# Side-chain replacements in a minibinder for a lipoprotein-sorting protein

The surface this binder covers, on a bacterial outer membrane lipoprotein-sorting protein, is mostly β-sheet. The strands display phenylalanine, leucine and isoleucine among polar residues, while neighboring helices and loops add charges of both signs.

Target sequence: MSGGPFRTLIHRTMSLALLPWLLSPALAQEDHARALFEAATRALGGEKYLALTSLMGRGLYSQFDEREQLQALLPFTIYIIYPDRERVEFGRGKDRFIQVNVGARGWIYDGPSRNLRDQKEEEIARFRTAQRRSLETVMRDLWRRSDVKLRYLGERELWFRQRGVGVELIVPLEGEEVDRIQVYFDPHTHLPVKLAYGDEEERFHLYQDFDGIKLPLRIDRYRGDVQVSRASFEEVQVNVPIDPKLFEKPSSPDKVR

The binder has 63 residues and meets the target with three helices.

Starting sequence: SFFFLYFFYMLDIKTAASLAKSVINDNFPGLTPEEKRALLKKMLKENAKYNGEEYDEDNDDLL

Predicted structure:
Amino acid sequence: MSGGPFRTLIHRTMSLALLPWLLSPALAQEDHARALFEAATRALGGEKYLALTSLMGRGLYSQFDEREQLQALLPFTIYIIYPDRERVEFGRGKDRFIQVNVGARGWIYDGPSRNLRDQKEEEIARFRTAQRRSLETVMRDLWRRSDVKLRYLGERELWFRQRGVGVELIVPLEGEEVDRIQVYFDPHTHLPVKLAYGDEEERFHLYQDFDGIKLPLRIDRYRGDVQVSRASFEEVQVNVPIDPKLFEKPSSPDKVR
Amino acid sequence: SFFFLYFFYMLDIKTAASLAKSVINDNFPGLTPEEKRALLKKMLKENAKYNGEEYDEDNDDLL
Repeated sequence: MSGGPFRTLIHRTMSLALLPWLLSPALAQEDHARALFEAATRALGGEKYLALTSLMGRGLYSQFDEREQLQALLPFTIYIIYPDRERVEFGRGKDRFIQVNVGARGWIYDGPSRNLRDQKEEEIARFRTAQRRSLETVMRDLWRRSDVKLRYLGERELWFRQRGVGVELIVPLEGEEVDRIQVYFDPHTHLPVKLAYGDEEERFHLYQDFDGIKLPLRIDRYRGDVQVSRASFEEVQVNVPIDPKLFEKPSSPDKVR
Repeated sequence: SFFFLYFFYMLDIKTAASLAKSVINDNFPGLTPEEKRALLKKMLKENAKYNGEEYDEDNDDLL
């Protein structure tokens, strides 16, 4: 145990002791934040989570008014081919509303009016902002980018009986603007339980395992202190084949699948 | 997880109105036509507020 020359050990110990006093608090916070993301990635399924290629889900979507009373209730179906193909359907049958996004383009079918159109530039921009802020983009991409800064936020109570350990991501945008996203992890399970950006937030509940990948079956969205929506999954399938024609804009409303 | 978002609030106002009418008819079939119109106006005002926009009270084409 103490077999080496004592003078040599003291010299190296003194040199190493001075190095911690020279480190900036920002570097210590970034290292802590990366460790939290690594633990959360393991909890979500590790390499299986990172390798997720497709997702198919269905369930119920609820929208609430400013008094949190039910304003809309719709069945939904979602198809994702990662990283950049998404199809969401609301309703059933010929009166479905369908939104499809592929890369920097998208289309909408408004079933009640039989209107099939390309998405406007503003609609694409809103989708791209929401996609950048999504849990899977945060966990699978953003924190690993060298141009994204991470800041440890500490542990806090998020809501009744739920504590969270927070990290802020500072994501560069065009020009000199940044997007600030906060994610909070359960201190015991390490699973992400909250994403926040400005006065908006998502809360993730009812994690279930799908072939080694943990996914939340309930996602609640708030603006300020008011819940504005809930997505409740009834069925999820991961890494299943999805017909790529589902993402192609049909030539006319009567050819919408 | 659902990897998109705020579906209704991301729509342009004309598309949001079309979807809202369908939702009102499906979820609240017992409302009178006047009550449905009032609910539609409420939903469209909330869409505009969420997007930082003013609701155009004179746009009867949405109703």

Each step makes replacements in the baseline, meaning the best design so far. All structures and binding effects here are computed estimates that only experiments could confirm.

## Step 1: F4Y and L11Q

After F4Y and L11Q, the binder likely binds more loosely. In the baseline, F4 on helix 1 rests against target I78, V88 and F90, and L11 in the following loop meets target F97. Both replacements bring polar groups to greasy surfaces, a plausible cost, but the variant cannot be placed reliably. The starting design stays.

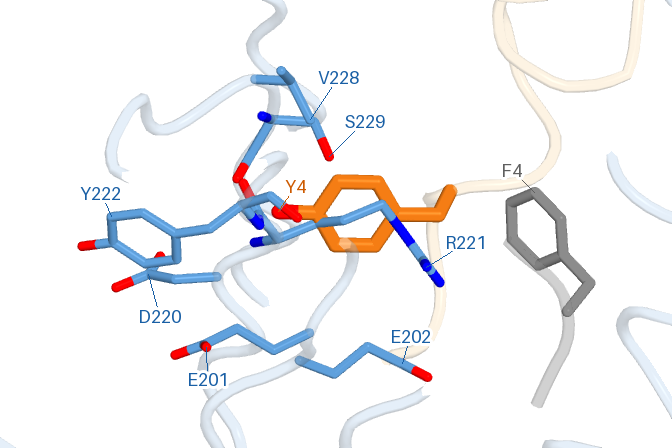
F4Y overlaid on the earlier pose near target E202, R221 and S229, with the old side chain gray, the new one orange and target residues blue. These views use one predicted model apiece and draw its polar contacts as dashes; a bond that most other predictions lack is treated as absent in the text.

## Step 2: F2A, F3I and F7D

In summary, F2A, F3I and F7D are a predicted setback and are dropped. On helix 1, F2 lies against target F76, I78, I219 and F233, F3 grazes target E86, and F7 meets target F90 and F97. The variant's position is uncertain, but losing aromatic surface and putting a charge beside hydrophobic rings could both hurt.

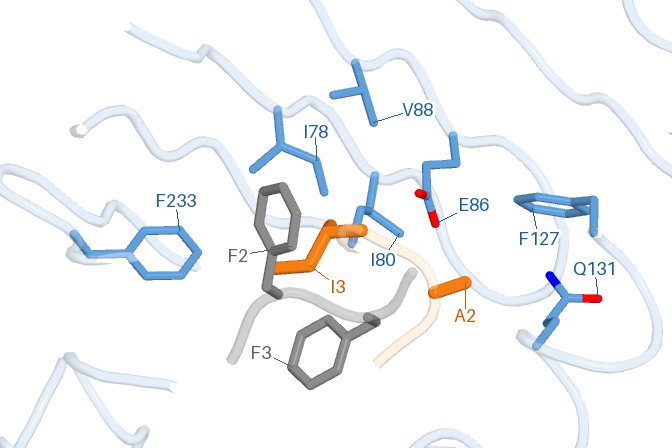
F3I and F2A overlaid on the earlier pose near target I78, E86, F127 and F233.

## Step 3: F3S and S22Y

Taken together, F3S and S22Y appear to favor predicted binding strongly. Where F3 only brushed target E86, the small serine hydrogen-bonds to it and sits against target F127. On helix 2, Y22 keeps serine's contact with target P112 and extends to D95. A better partner for the carboxylate and a broader packing surface may both contribute. This becomes the baseline.

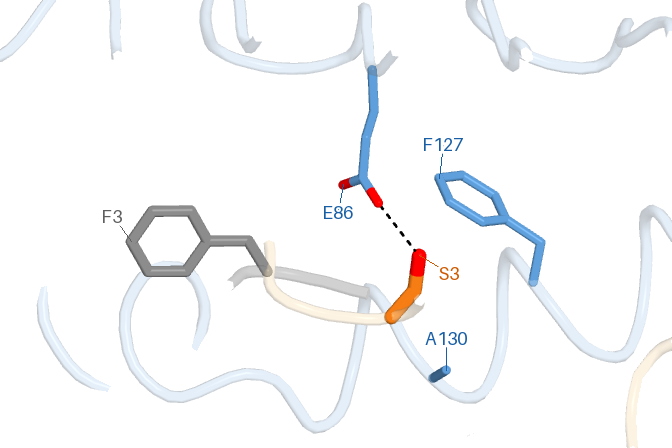
F3S beside target E86, F127 and A130, with the old binder overlaid on the new pose.

## Step 4: L11I and N51E

When L11I and N51E are modeled, the complex is essentially unaffected. I11 touches target F97 as leucine did. On helix 3, E51 turns a glancing contact with target R126 into a salt bridge, whose benefit may be offset by the cost of shedding water. Neither replacement is kept.

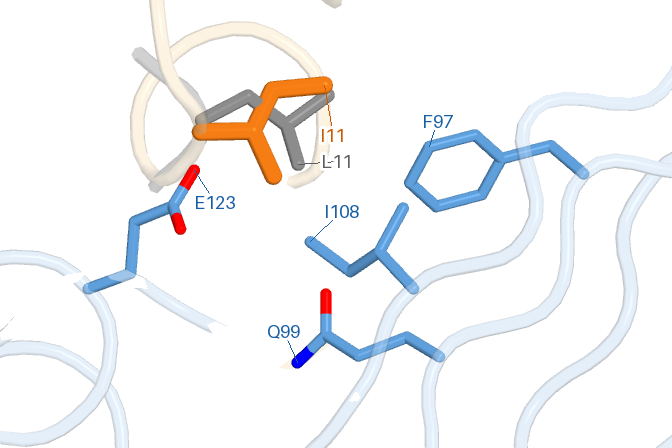
L11I among target F97, Q99, I108 and E123.

## Step 5: S18Y

S18Y is expected to weaken the complex greatly. S18 on helix 2 hydrogen-bonds to target D110, and the tyrosine variant has no dependable placement. The ring is probably too bulky to put its hydroxyl where serine's fits, so S18 stays.

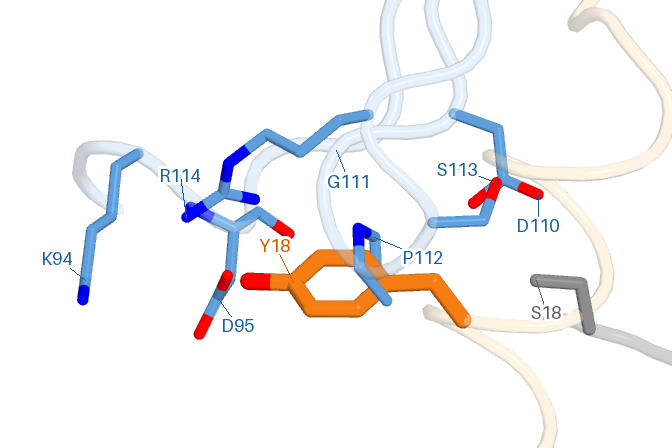
S18Y overlaid on the earlier pose near target D95, D110 and P112.

## Step 6: L19F

For L19F, the computed call is much improved binding over the baseline. L19 on helix 2 only skims target L74 and F97, whereas phenylalanine settles against both and reaches F90. The larger ring seems to fill a hydrophobic space that leucine leaves partly empty. F19 joins the baseline.

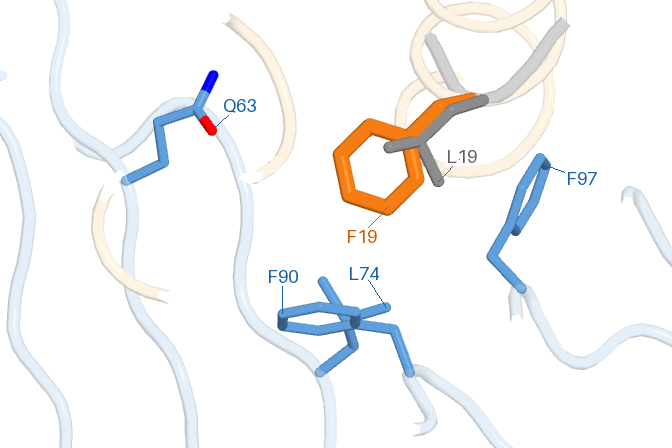
L19F among target Q63, L74, F90 and F97.

## Step 7: F4I and F8I

After F4I and F8I, binding is predicted to be looser. On helix 1, I4 retains target F76, V88, F90 and A231 but gives up Y61 and I78. I8 scarcely reaches target Q63, which F8 leaned on. Reduced packing may explain the result, though neither replacement is tested alone. The baseline holds.

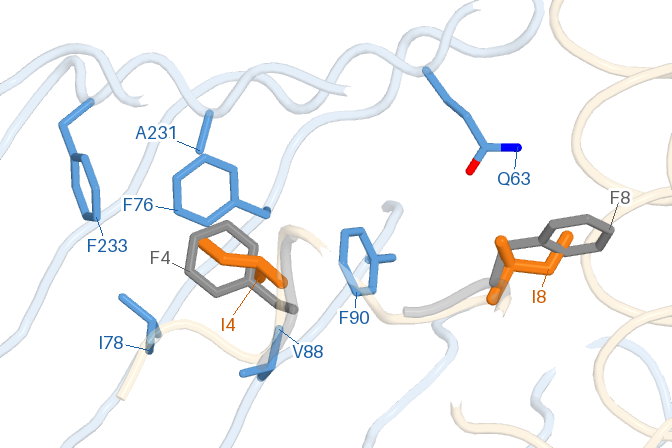
F4I and F8I with target Q63, F76, I78 and F90.

## Step 8: F19Y and E46W

F19Y and E46W add up to a neutral change in the prediction. Y19 gains a hydrogen bond to target Q63 but loses contact with F90. On helix 3, W46 lies against target E66, removing a like-charge pairing but also glutamate's hydrogen bond to target Q71. These trades may cancel, and neither is carried forward.

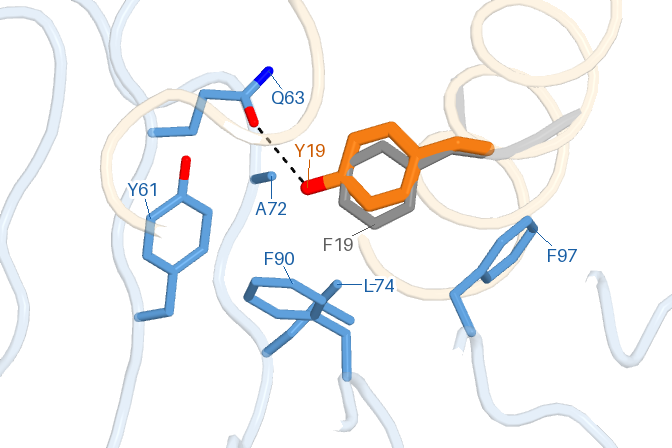
F19Y among target Q63, L74, F90 and F97.

## Step 9: S1G, T15D and F19I

As a group, S1G, T15D and F19I appear to disfavor modeled binding strongly. At the N-terminus, G1 hydrogen-bonds to target E202 through its backbone but lacks serine's packing. On helix 2, D15 swaps a hydrogen bond to target R117 for a salt bridge, yet sits near the target's acidic D110 and E123. I19 keeps target F97 but loses L74 and F90. Repulsion and lost packing are both plausible causes, and the set is dropped.

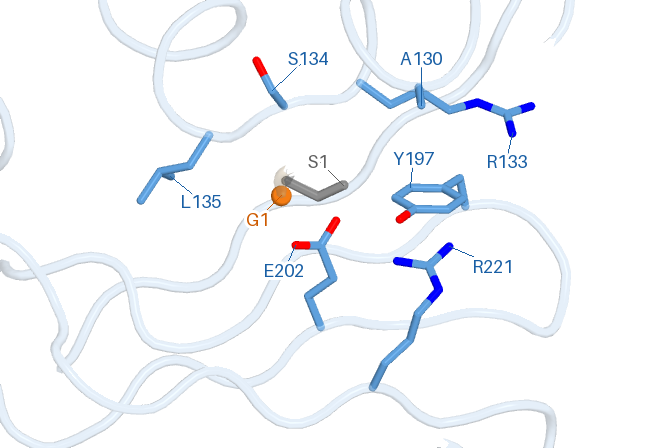
S1G near target R133, Y197, E202 and R221.

## Step 10: F4I, D26V and L40A

When F4I, D26V and L40A are modeled, the complex is stabilized, giving a new baseline. I4 holds target Y61, F76, I78 and F90 while releasing V88 and A231, and neighboring binder L5 gains target R221, S229 and R230. On helix 2, V26 lightly touches target L74, where aspartate had no lasting contact. Position 40 on helix 3 has no stable target partner before or after.

F4I also appears in the setback of step 7, so either F8I was costly there or the accompanying replacements help here, or both.

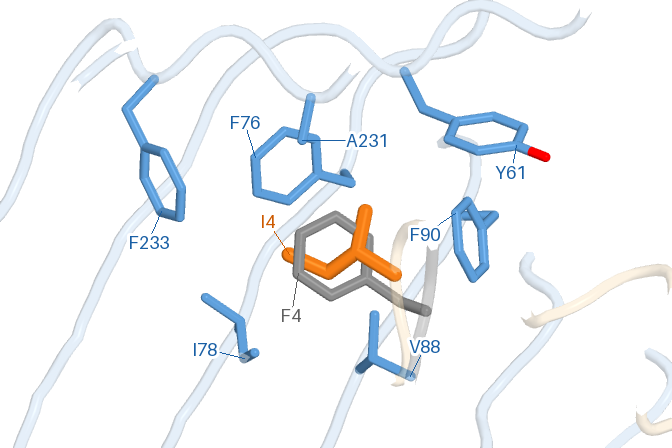
F4I among target Y61, F76, I78 and F90.

## Step 11: N51Y

N51Y is expected to leave the complex about as stable as before. Tyrosine lies against target R126 and hydrogen-bonds to it, where asparagine hardly reached. The added contacts bring no evident advantage, and N51 stays.

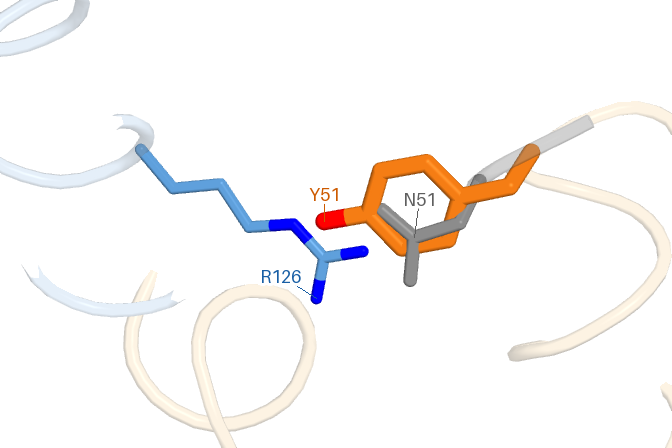
N51Y beside target R126.

## Step 12: L11R and N51D

For L11R and N51D, the computed call is weaker binding than the baseline, which stands. L11 makes only light contacts with target Q99, I108, E123 and R126. R11 forms a salt bridge with target E122 but approaches the positive R126, with which binder D51 now pairs. The binder shifts, and its S3 loses target E86 and F127. Since an acid at position 51 was tolerated in step 4, arginine is the likelier cause.

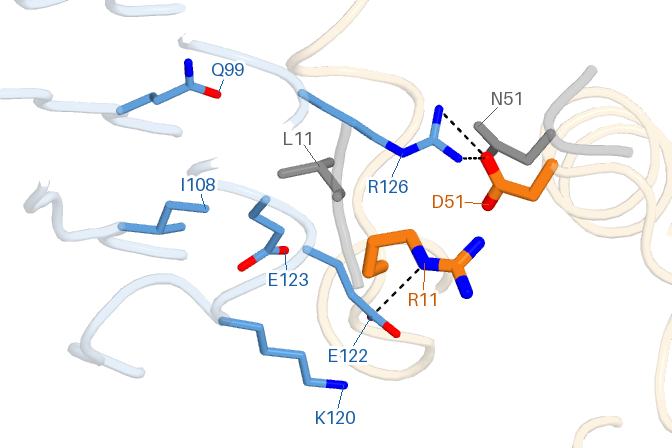
L11R and N51D with target E122, E123 and R126.

## Step 13: F2Q

After F2Q, the binder is predicted to bind much as before. In this baseline, F2 no longer has a consistent target partner. Glutamine hydrogen-bonds to target E202 and the R133 backbone, but binder Y6 loses its own bond to E202, perhaps an even exchange. F2 remains.

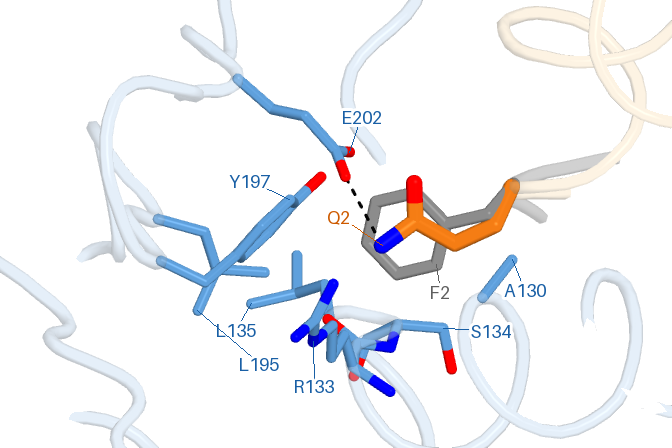
F2Q near target A130, R133, S134 and E202.

## Step 14: T15Q, Y50E and N51D

T15Q, Y50E and N51D amount to a large predicted setback. Q15 still hydrogen-bonds to target R117 and adds N115, but loses threonine's packing against F97. On helix 3, Y50 hydrogen-bonds to target E200 and R221 and rests on R223. E50 instead forms salt bridges with those arginines while sitting close to the negative E200. D51 again pairs with target R126. Lost packing and repulsion may outweigh the new salt bridges, and none of these replacements is kept.

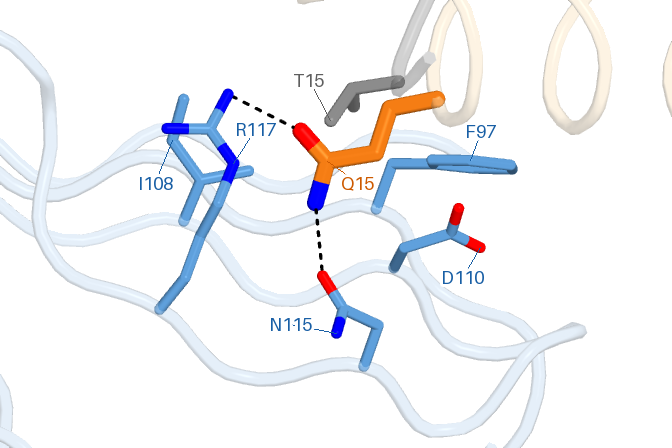
T15Q among target F97, D110, N115 and R117.

## Step 15: M43R

Taken on its own, M43R appears to disfavor predicted binding. On helix 3, arginine keeps methionine's contact with target Q71 and adds a hydrogen bond to its backbone, so local contacts do not explain the result. Farther away, binder I4 loses target I78 and binder L5 loses target S229, which may matter more. M43 stays.

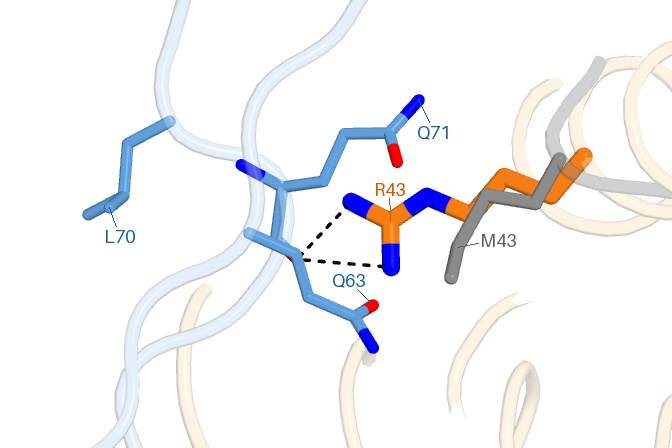
M43R beside target Q63, L70 and Q71.

## The resulting design

The best design comes from step 10 and carries F3S, F4I, L19F, S22Y, D26V and L40A. It is predicted to bind far better than the start, with a confidently modeled interface.

Final sequence: SFSILYFFYMLDIKTAASFAKYVINVNFPGLTPEEKRALAKKMLKENAKYNGEEYDEDNDDLL

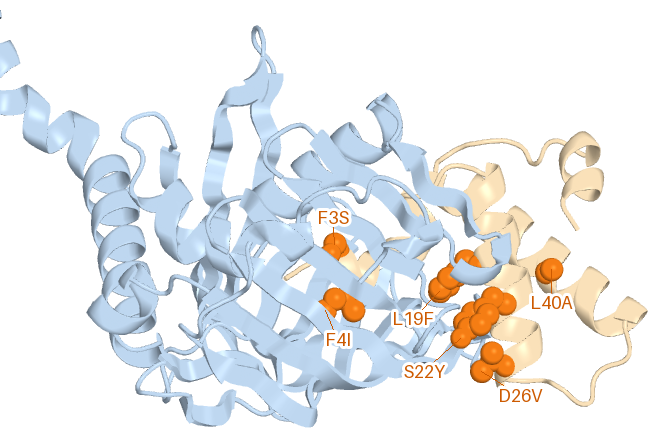
The final complex, with the target pale blue, the binder pale orange and side chains that differ from the start as orange spheres.

## What this target wants

The predictions favor hydrophobic coverage of the sheet. The clearest case is binder F19 against target L74, F90 and F97. Binder I4, L5, F7, Y22 and V23 extend that coverage, with F8 on target Q63 and M43 on target Q71.

Around this core, the favored design uses hydroxyl groups: binder S3 to target E86, T15 to R117, S18 to D110, Y6 to Y197 and E202, and Y50 to E200 and R221.

The predictions argue against bulk at binder position 18 and arginine at 43. Less directly, they disfavor acids at 7, 15 and 50, a polar or charged residue at 11, and smaller side chains at 8 and 19. Extra polar contacts at 2 and 51 bring no computed gain, so a new hydrogen bond or salt bridge is worth weighing against whatever it displaces.